Q: What is the target, and where is its site?

A: It is archaeal large ribosomal subunit protein eL20, or possibly one domain of it. The site lies mostly on helices, with some strand and loop residues. All structures and outcomes here are computed predictions, untested by experiment.

Q: The target sequence is: MLSIYRVSGKFRMGEFIQKFSIEVIAENEDKAKEYTYSILGSKHKVKRYHIWIQDIQKISPDEAEDPRVAFKYKLLTEGQIVQ

The starting nanobody, numbered sequentially along its chain, is: QVQLQESGGGLVQAGGSLRLSCAASGSISSFFFMDWDRQAPGKQRELVATIISDGRTGYADSVKGRFTISRDNAKNTVYLQMNSLKPEDTAVYYCNAERSPAVVGGYSYWGQGTQVTVSS

Backbone model:
Amino acid sequence: MLSIYRVSGKFRMGEFIQKFSIEVIAENEDKAKEYTYSILGSKHKVKRYHIWIQDIQKISPDEAEDPRVAFKYKLLTEGQIVQ
Amino acid sequence: QVQLQESGGGLVQAGGSLRLSCAASGSISSFFFMDWDRQAPGKQRELVATIISDGRTGYADSVKGRFTISRDNAKNTVYLQMNSLKPEDTAVYYCNAERSPAVVGGYSYWGQGTQVTVSS
Repeated sequence: MLSIYRVSGKFRMGEFIQKFSIEVIAENEDKAKEYTYSILGSKHKVKRYHIWIQDIQKISPDEAEDPRVAFKYKLLTEGQIVQ
Repeated sequence: QVQLQESGGGLVQAGGSLRLSCAASGSISSFFFMDWDRQAPGKQRELVATIISDGRTGYADSVKGRFTISRDNAKNTVYLQMNSLKPEDTAVYYCNAERSPAVVGGYSYWGQGTQVTVSS
């Protein structure tokens, strides 16, 4: 069962601390955390122990700030039209 | 870093068909999403079609039944077959790719775009 999670917190990039807020589609909170670490690590070249997740909340598609997330969630949960 | 190059755009009359290609400089099998977006002049970019790593596809309501996204991992290419084209499909079409199910922030890979113009 896929859900939209809004994950926020901060990460260390050199001498600077940056805030983040991202929306991910995941099977559960643990997967949402894993995706968050992977995204930030890949984008910013930061180690996982320098990423601090401060909040995770499940949100509805209508609450998503990124329209791409809402669109993709709808498509993933409604399935593809094979016929 | 993967680079994406779109091709196959052009001028076509309403009711016609075009097939767009998005060639990647590296393997596409590692991407969770491969998408086609479009942007008409003066409008926001909109997601038109997506294909997931497991082969599932999704389409915007405006193109359902007319457009088909597909991918060929061996050729590192994603396609958009566009049938029954309408003037409102006129836009620059962009290919993009995401490694994860999140579509937030600036780590999407995008091509330069290919122009599709549908005349009435």

Is the interaction likely to be reinforced by Val104Ala/Tyr107Asn, in the binder's CDR3 loop?

A: The start has no reliable pose to read contacts from, and the interaction is likely left as is. Ala104 grazes target Glu23, Val24 and Ile39, while Asn107 finds no lasting contact. The start remains the baseline, which only a better candidate displaces.

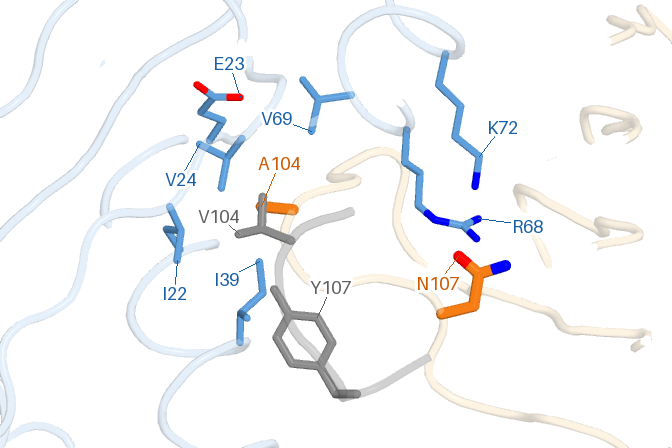
Val104Ala/Tyr107Asn, with old side chains gray, new ones orange, and target residues including Glu23, Val24 and Ile39 blue. In every panel, a dashed line is a polar contact in that particular model; some don't hold up in repeat predictions, and the text doesn't count them.

Q: Is Ile52Thr/Gly58Leu, in CDR2, likely to hurt the interaction?

A: No, it probably stays the same. Neither version settles convincingly on the target, and the baseline stands.

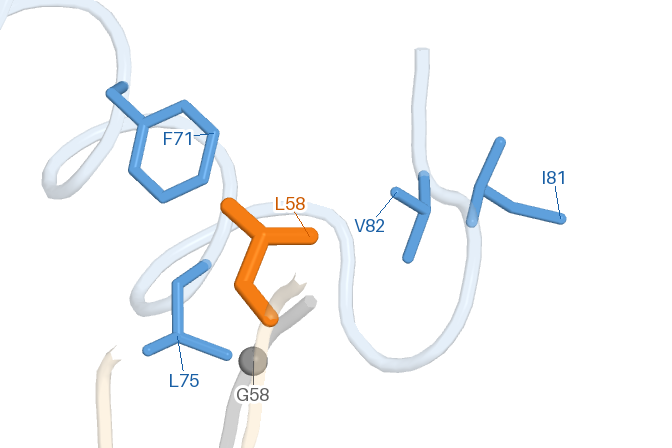
Gly58Leu with target Phe71, Leu75, Ile81 and Val82.

Q: Say we engineer Phe33Trp into CDR1. Gain, loss, or no real change?

A: A predicted gain, and it is kept. A credible pose appears, with Trp33 against target Lys72 and Leu76. The larger ring may supply enough surface to anchor the binder.

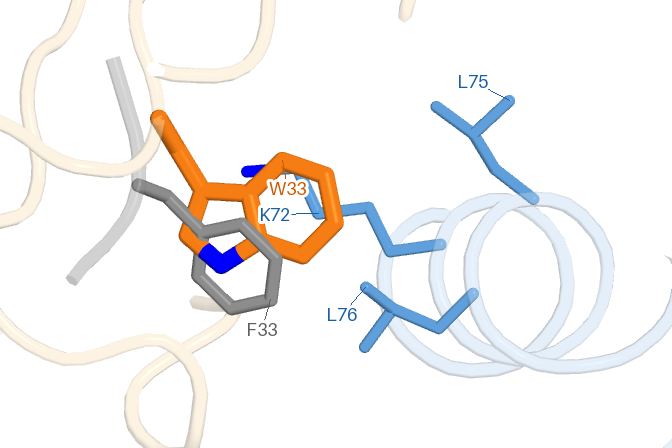
Phe33Trp with target Lys72, Leu75 and Leu76.

Q: In CDR3, Ala102 rests on target Tyr35, and Val103 on target Ile39. How does Ala102Leu/Val103Met compare with the baseline?

A: It probably outperforms it, and both replacements stay. Leu102 reaches target Leu2, Ile25 and Tyr35, while Met103 covers target Tyr35 and Ile39. The pose shifts, adding contacts with target Lys72, Leu75 and Ile81, though Val104 leaves target Ile25. Longer hydrophobic side chains plausibly fill this patch better.

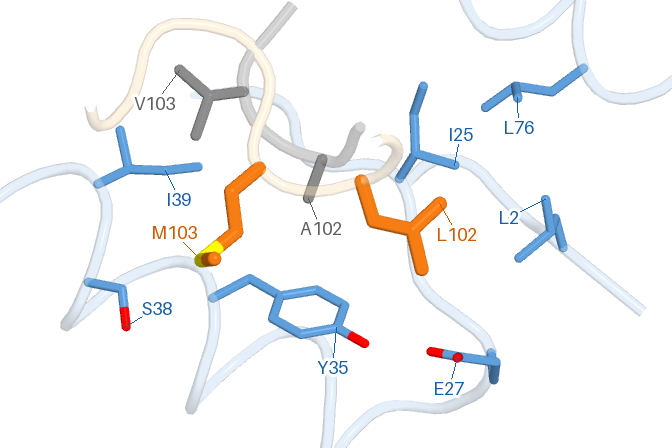
Ala102Leu/Val103Met with target Leu2, Ile25, Tyr35 and Ile39.

Q: Gly58 only brushes target Phe71 and Leu75. What's the verdict on Gly58Leu alone?

A: Unfavourable, with much weaker predicted binding, so it is dropped. The pose becomes uncertain; leucine may not fit these particular surroundings.

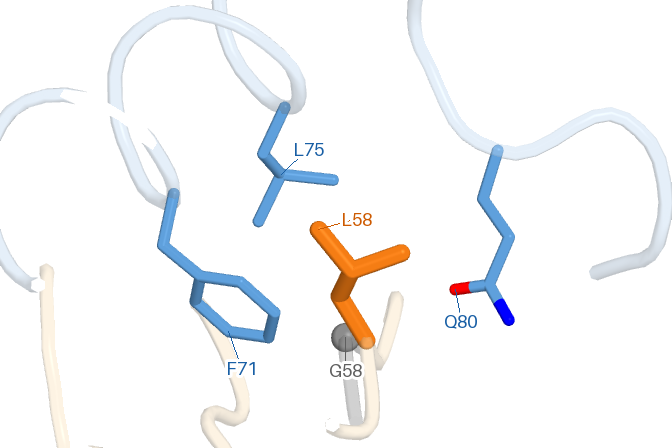
Gly58Leu with target Phe71, Leu75 and Gln80.

Q: Ser53 in CDR2 has no lasting contact, and Val104 lies against target Arg68, Val69 and Lys72. Would Ser53Asn/Val104Ile lose grip?

A: No, its predicted grip tightens, and both carry forward. Asn53 also lacks a steady partner, while Ile104 keeps valine's. Isoleucine's extra carbon may improve the fit, though its effect isn't isolated.

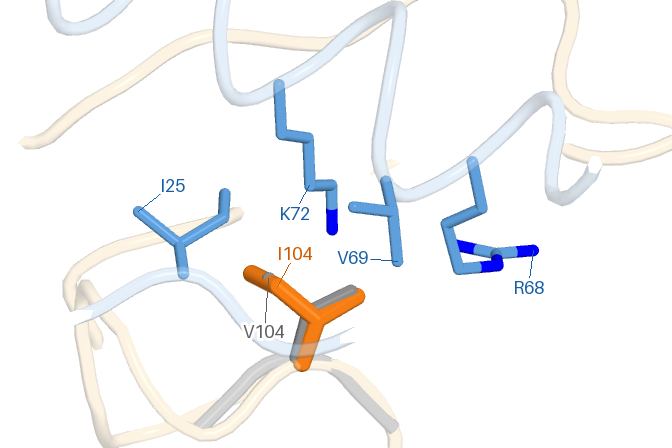
Val104Ile with target Ile25, Arg68, Val69 and Lys72.

Q: Leu102 and Met103 together cover target Leu2, Ile25, Tyr35 and Ile39. Is Leu102Ala/Met103Val likely to reinforce the interaction?

A: No, it is likely badly undermined. Ala102 retains only target Tyr35, and Val103 only target Ile39. The pose shifts, breaking binder Glu98's salt bridges to target Arg68 and Lys72, so the longer pair seems to help position the loop.

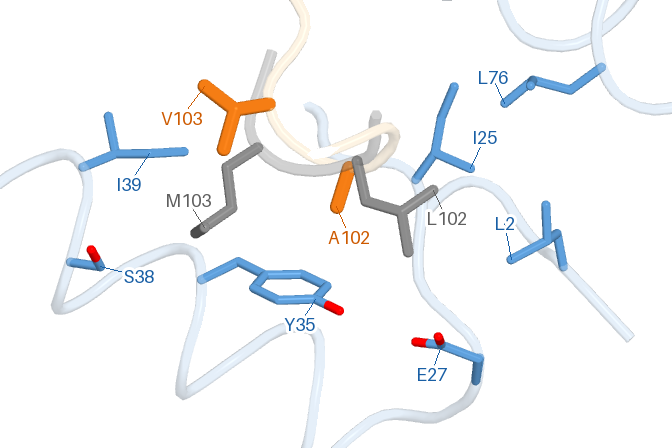
Leu102Ala/Met103Val with target Leu2, Ile25, Tyr35 and Ile39.

Q: Trp33 meets target Lys72, Leu75 and Leu76, and Ile104 meets target Arg68, Val69 and Lys72. Is Trp33Phe/Ile104Val likely to hurt?

A: Yes, it likely hurts a great deal. No dependable pose remains, perhaps because two anchors shrink at once.

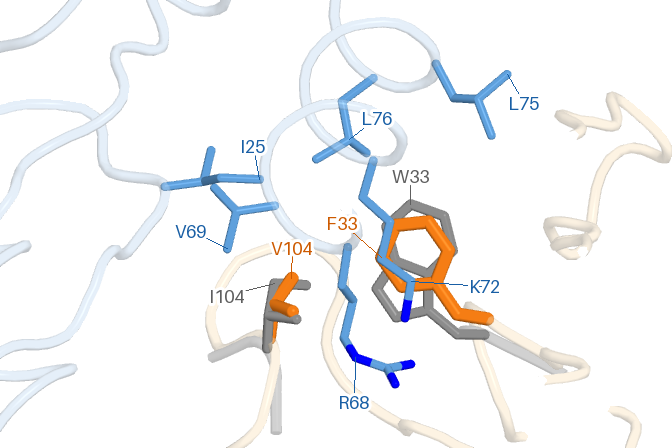
Trp33Phe/Ile104Val with target Arg68, Val69, Lys72, Leu75 and Leu76.

Q: In CDR3, Gly105 skims target Lys43, and Gly106 skims target Ile39 and Ser42. Say we introduce Gly105Ser/Gly106Leu. Gain, loss, or no real change?

A: A predicted loss. Both new residues make only glancing contact, Glu98 loses its salt bridges, and Met103 leaves target Ile39. The pair may distort the loop while adding little.

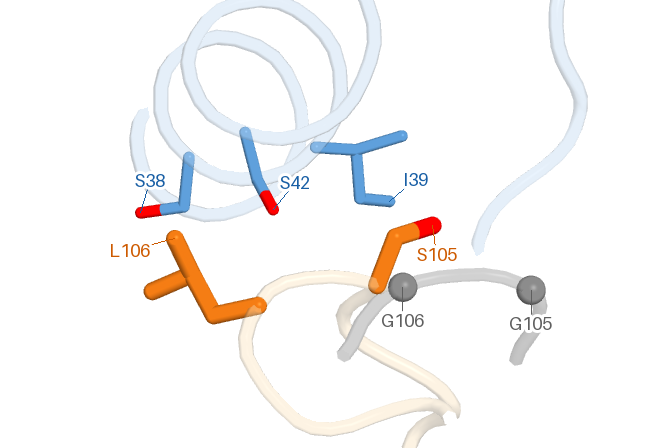
Gly105Ser/Gly106Leu with target Ser38, Ile39 and Ser42, the old binder overlaid on the new pose.

Q: Ile52 leans on target Leu75, while Gly106 still skims the surface. Evaluate Ile52Thr/Gly106Glu against the baseline.

A: It probably outperforms the baseline, and takes its place. Glu106 settles against target Ser38, Ile39 and Ser42. That may outweigh Thr52's fainter contact with target Leu75 and Glu98's lost bridge to target Arg68, but neither replacement earns sole credit.

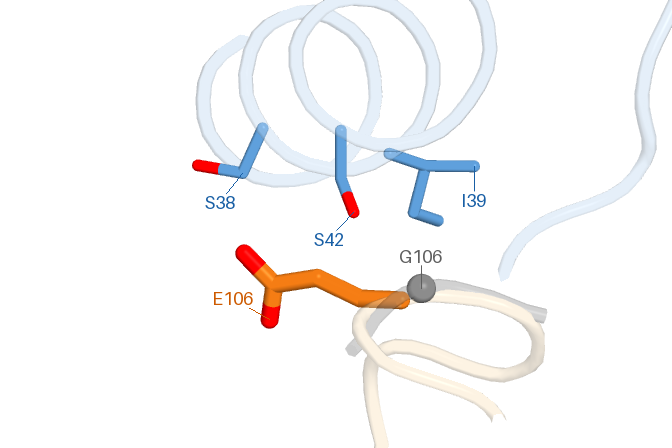
Gly106Glu with target Ser38, Ile39 and Ser42.

Q: Gly58 brushes target Phe71 and Leu75, and Leu102 covers target Leu2, Ile25 and Tyr35. What's the verdict on Gly58Glu/Leu102Ala?

A: Unfavourable, with far weaker modelled binding. Glu58 contacts target Phe71, Lys74 and Leu75, forming a salt bridge with the lysine, but Ala102 keeps only target Tyr35. Lost hydrophobic contact, a charge beside nonpolar residues, or both could be responsible.

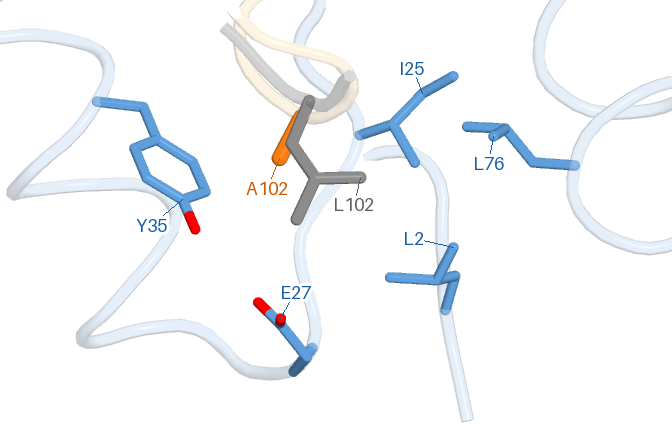
Leu102Ala with target Leu2, Ile25 and Tyr35.

Q: Gly58 is as before, and Pro101 in CDR3 grazes target Leu76. Would Gly58Leu/Pro101Arg lose grip?

A: No, its grip is expected to tighten, and both are kept. Leu58 lies across target Phe71, Lys74 and Leu75, while Arg101 just reaches target Leu2 and Leu76. Given leucine's earlier failure, context evidently matters. The smaller Thr52 might make room, or Arg101 or other intervening replacements might contribute.

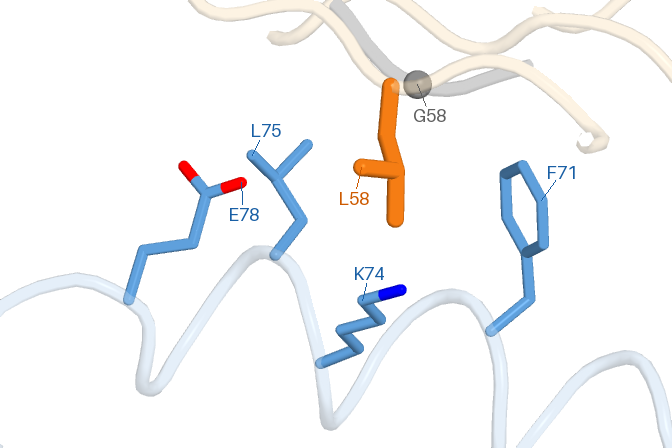
Gly58Leu with target Phe71, Lys74, Leu75 and Glu78.

Q: Ile104 sits against target Arg68, Val69 and Lys72. Is Ile104Asn likely to reinforce the interaction?

A: No, it is likely severely undermined. Asn104 moves to target Tyr35, which Met103 no longer covers. A polar amide presumably suits the target's valine and the carbon stems of its arginine and lysine poorly.

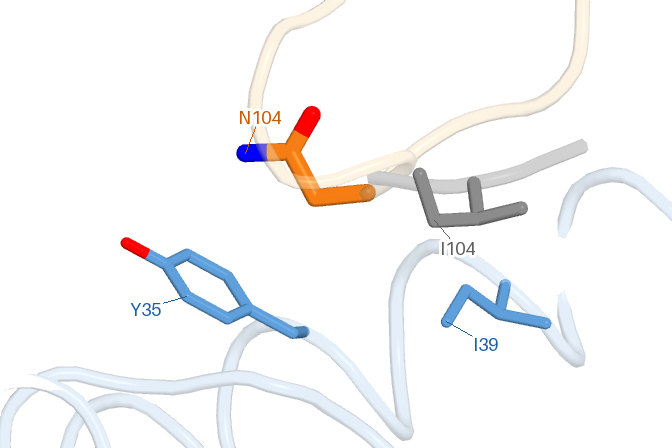
Ile104Asn with target Tyr35 and Ile39, the old binder overlaid on the new pose.

Q: Trp33 covers target Lys72, Leu75 and Leu76, and Met103 covers target Tyr35 and Ile39. Is Trp33Phe/Met103Val likely to hurt?

A: Yes, it likely hurts badly. Both positions keep their partners, though Glu106 leaves target Ser38. The contacts hardly explain so large a drop; smaller side chains may fit less snugly.

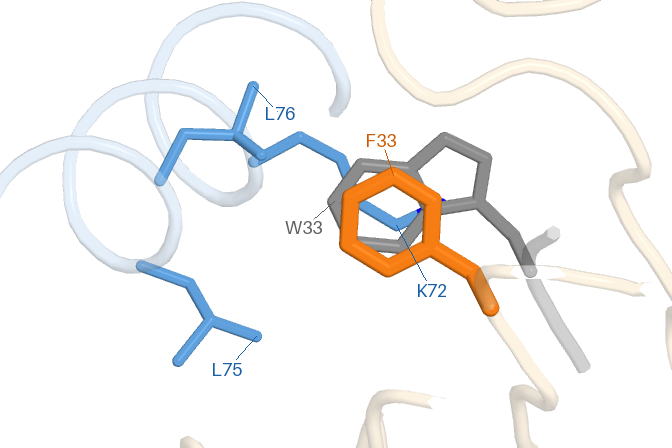
Trp33Phe with target Lys72, Leu75 and Leu76.

Q: Binder Asp35, in CDR1, forms salt bridges with target Arg68 and Lys72, and Leu58 spans target Phe71, Lys74 and Leu75. Say we make Asp35His/Leu58Asp. Gain, loss, or no real change?

A: A large predicted loss. His35 scarcely reaches aspartate's partners, and Ile104 leaves target Arg68 and Val69. Asp58 keeps leucine's partners and forms a salt bridge with target Lys74, apparently too little compensation.

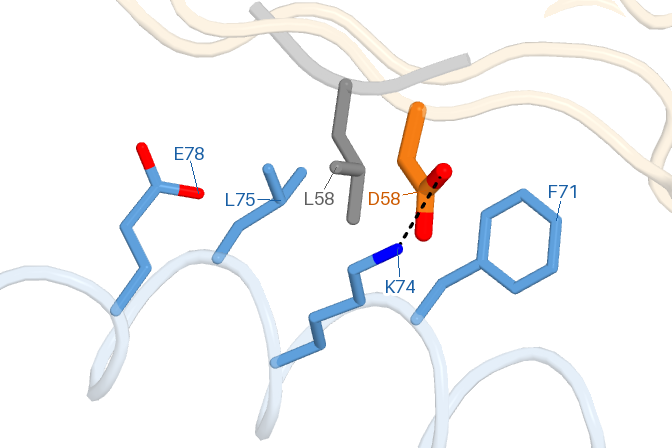
Leu58Asp with target Phe71, Lys74, Leu75 and Glu78.

Q: Starting from those same contacts, evaluate Asp35Ile/Leu58Tyr.

A: It probably falls far below the baseline. Tyr58 preserves leucine's contacts, but Ile35 merely grazes target Arg68 and Phe71. The missing negative charge is a plausible cause, though tyrosine isn't cleared.

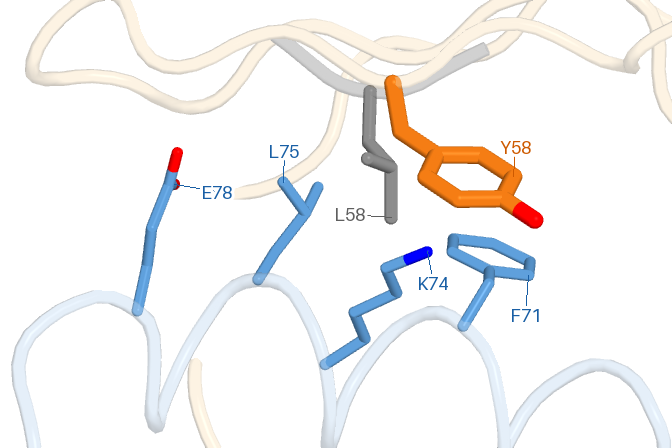
Leu58Tyr with target Phe71, Lys74, Leu75 and Glu78.

Q: Phe32, in CDR1, rests on target Leu76. What's the verdict on Phe32Tyr?

A: Neutral, with predicted binding about unchanged, so Phe32 stays. Tyr32 touches that leucine more lightly, while binder Arg56 gains a hydrogen bond to target Leu75's backbone. The effects may cancel.

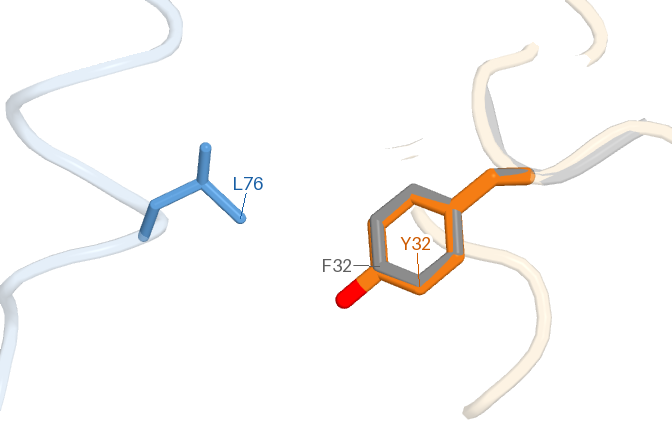
Phe32Tyr with target Leu76.

Q: Asp35 has its salt bridges, while Glu106 contacts target Ser38 and makes a backbone hydrogen bond to target Ser42. Would Asp35Tyr/Glu106Ser lose grip?

A: Yes, its modelled grip loosens sharply. The binder's new Tyr35 lies against target Arg68 without pairing charges, Ser106 has no stable contact, and binder Trp110 leaves that arginine. Either replacement could be costly.

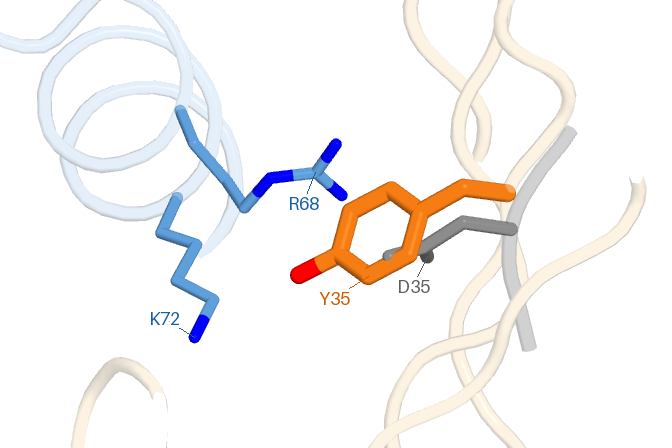
Asp35Tyr with target Arg68 and Lys72.

Q: Leu58 spans target Phe71, Lys74 and Leu75, and Leu102 now rests on target Leu2 and Tyr35. Is Leu58Phe/Leu102Gly likely to reinforce the interaction?

A: No, it is likely greatly undermined. Phe58 misses target Lys74, and Gly102 only skims target Val24, Ile25 and Tyr35. Arg101 gains a salt bridge to target Glu27, but Glu98 loses its bridge to target Lys72. Glycine may both remove an anchor and slacken the loop.

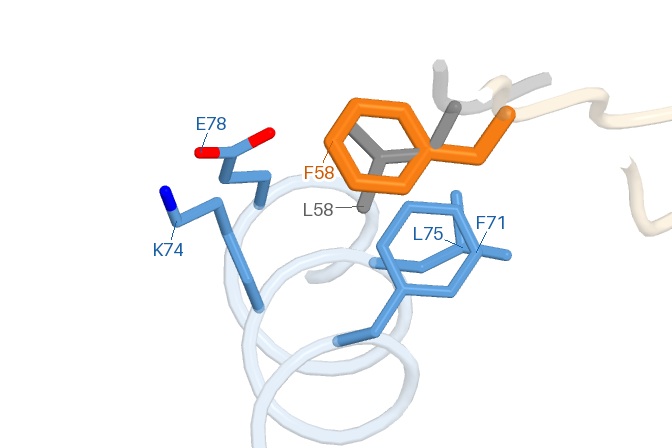
Leu58Phe with target Phe71, Lys74, Leu75 and Glu78.

Q: Which candidate is best overall?

A: The one carrying Phe33Trp/Ile52Thr/Ser53Asn/Gly58Leu/Pro101Arg/Ala102Leu/Val103Met/Val104Ile/Gly106Glu. It has a confidently modelled interface and is predicted to be far better than the start.

Its sequence is: QVQLQESGGGLVQAGGSLRLSCAASGSISSFFWMDWDRQAPGKQRELVATITNDGRTLYADSVKGRFTISRDNAKNTVYLQMNSLKPEDTAVYYCNAERSRLMIGEYSYWGQGTQVTVSS

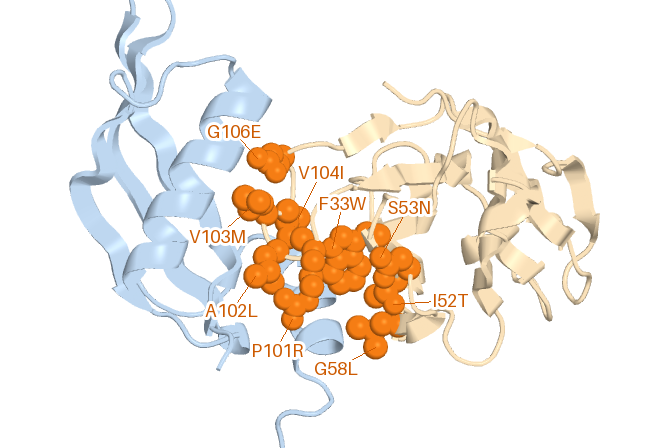
The final complex, target pale blue and binder pale orange, with side chains that differ from the start as orange spheres.

Q: What does this target want from a binder?

A: The predictions favour substantial hydrophobic side chains: Trp33 on target Lys72, Leu75 and Leu76; Leu102 and Met103 around target Tyr35; and Ile104 on target Arg68, Val69 and Lys72. They also favour acidic partners for target Arg68 and Lys72, supplied by binder Asp35, Glu98 and framework Asp37. Binder Leu47, Thr50 and Trp110 add packing around target Arg68 and Phe71. Glu106 appears to suit target Ser38 and Ser42, while Leu58 suits target Phe71 and Leu75 only in some backgrounds.

They disfavour a polar residue at binder position 104 and, on evidence from paired replacements, shrinking 33, 102 or 103 or removing the charge at 35. A new salt bridge elsewhere rescues none of the candidates that trade an anchor for it.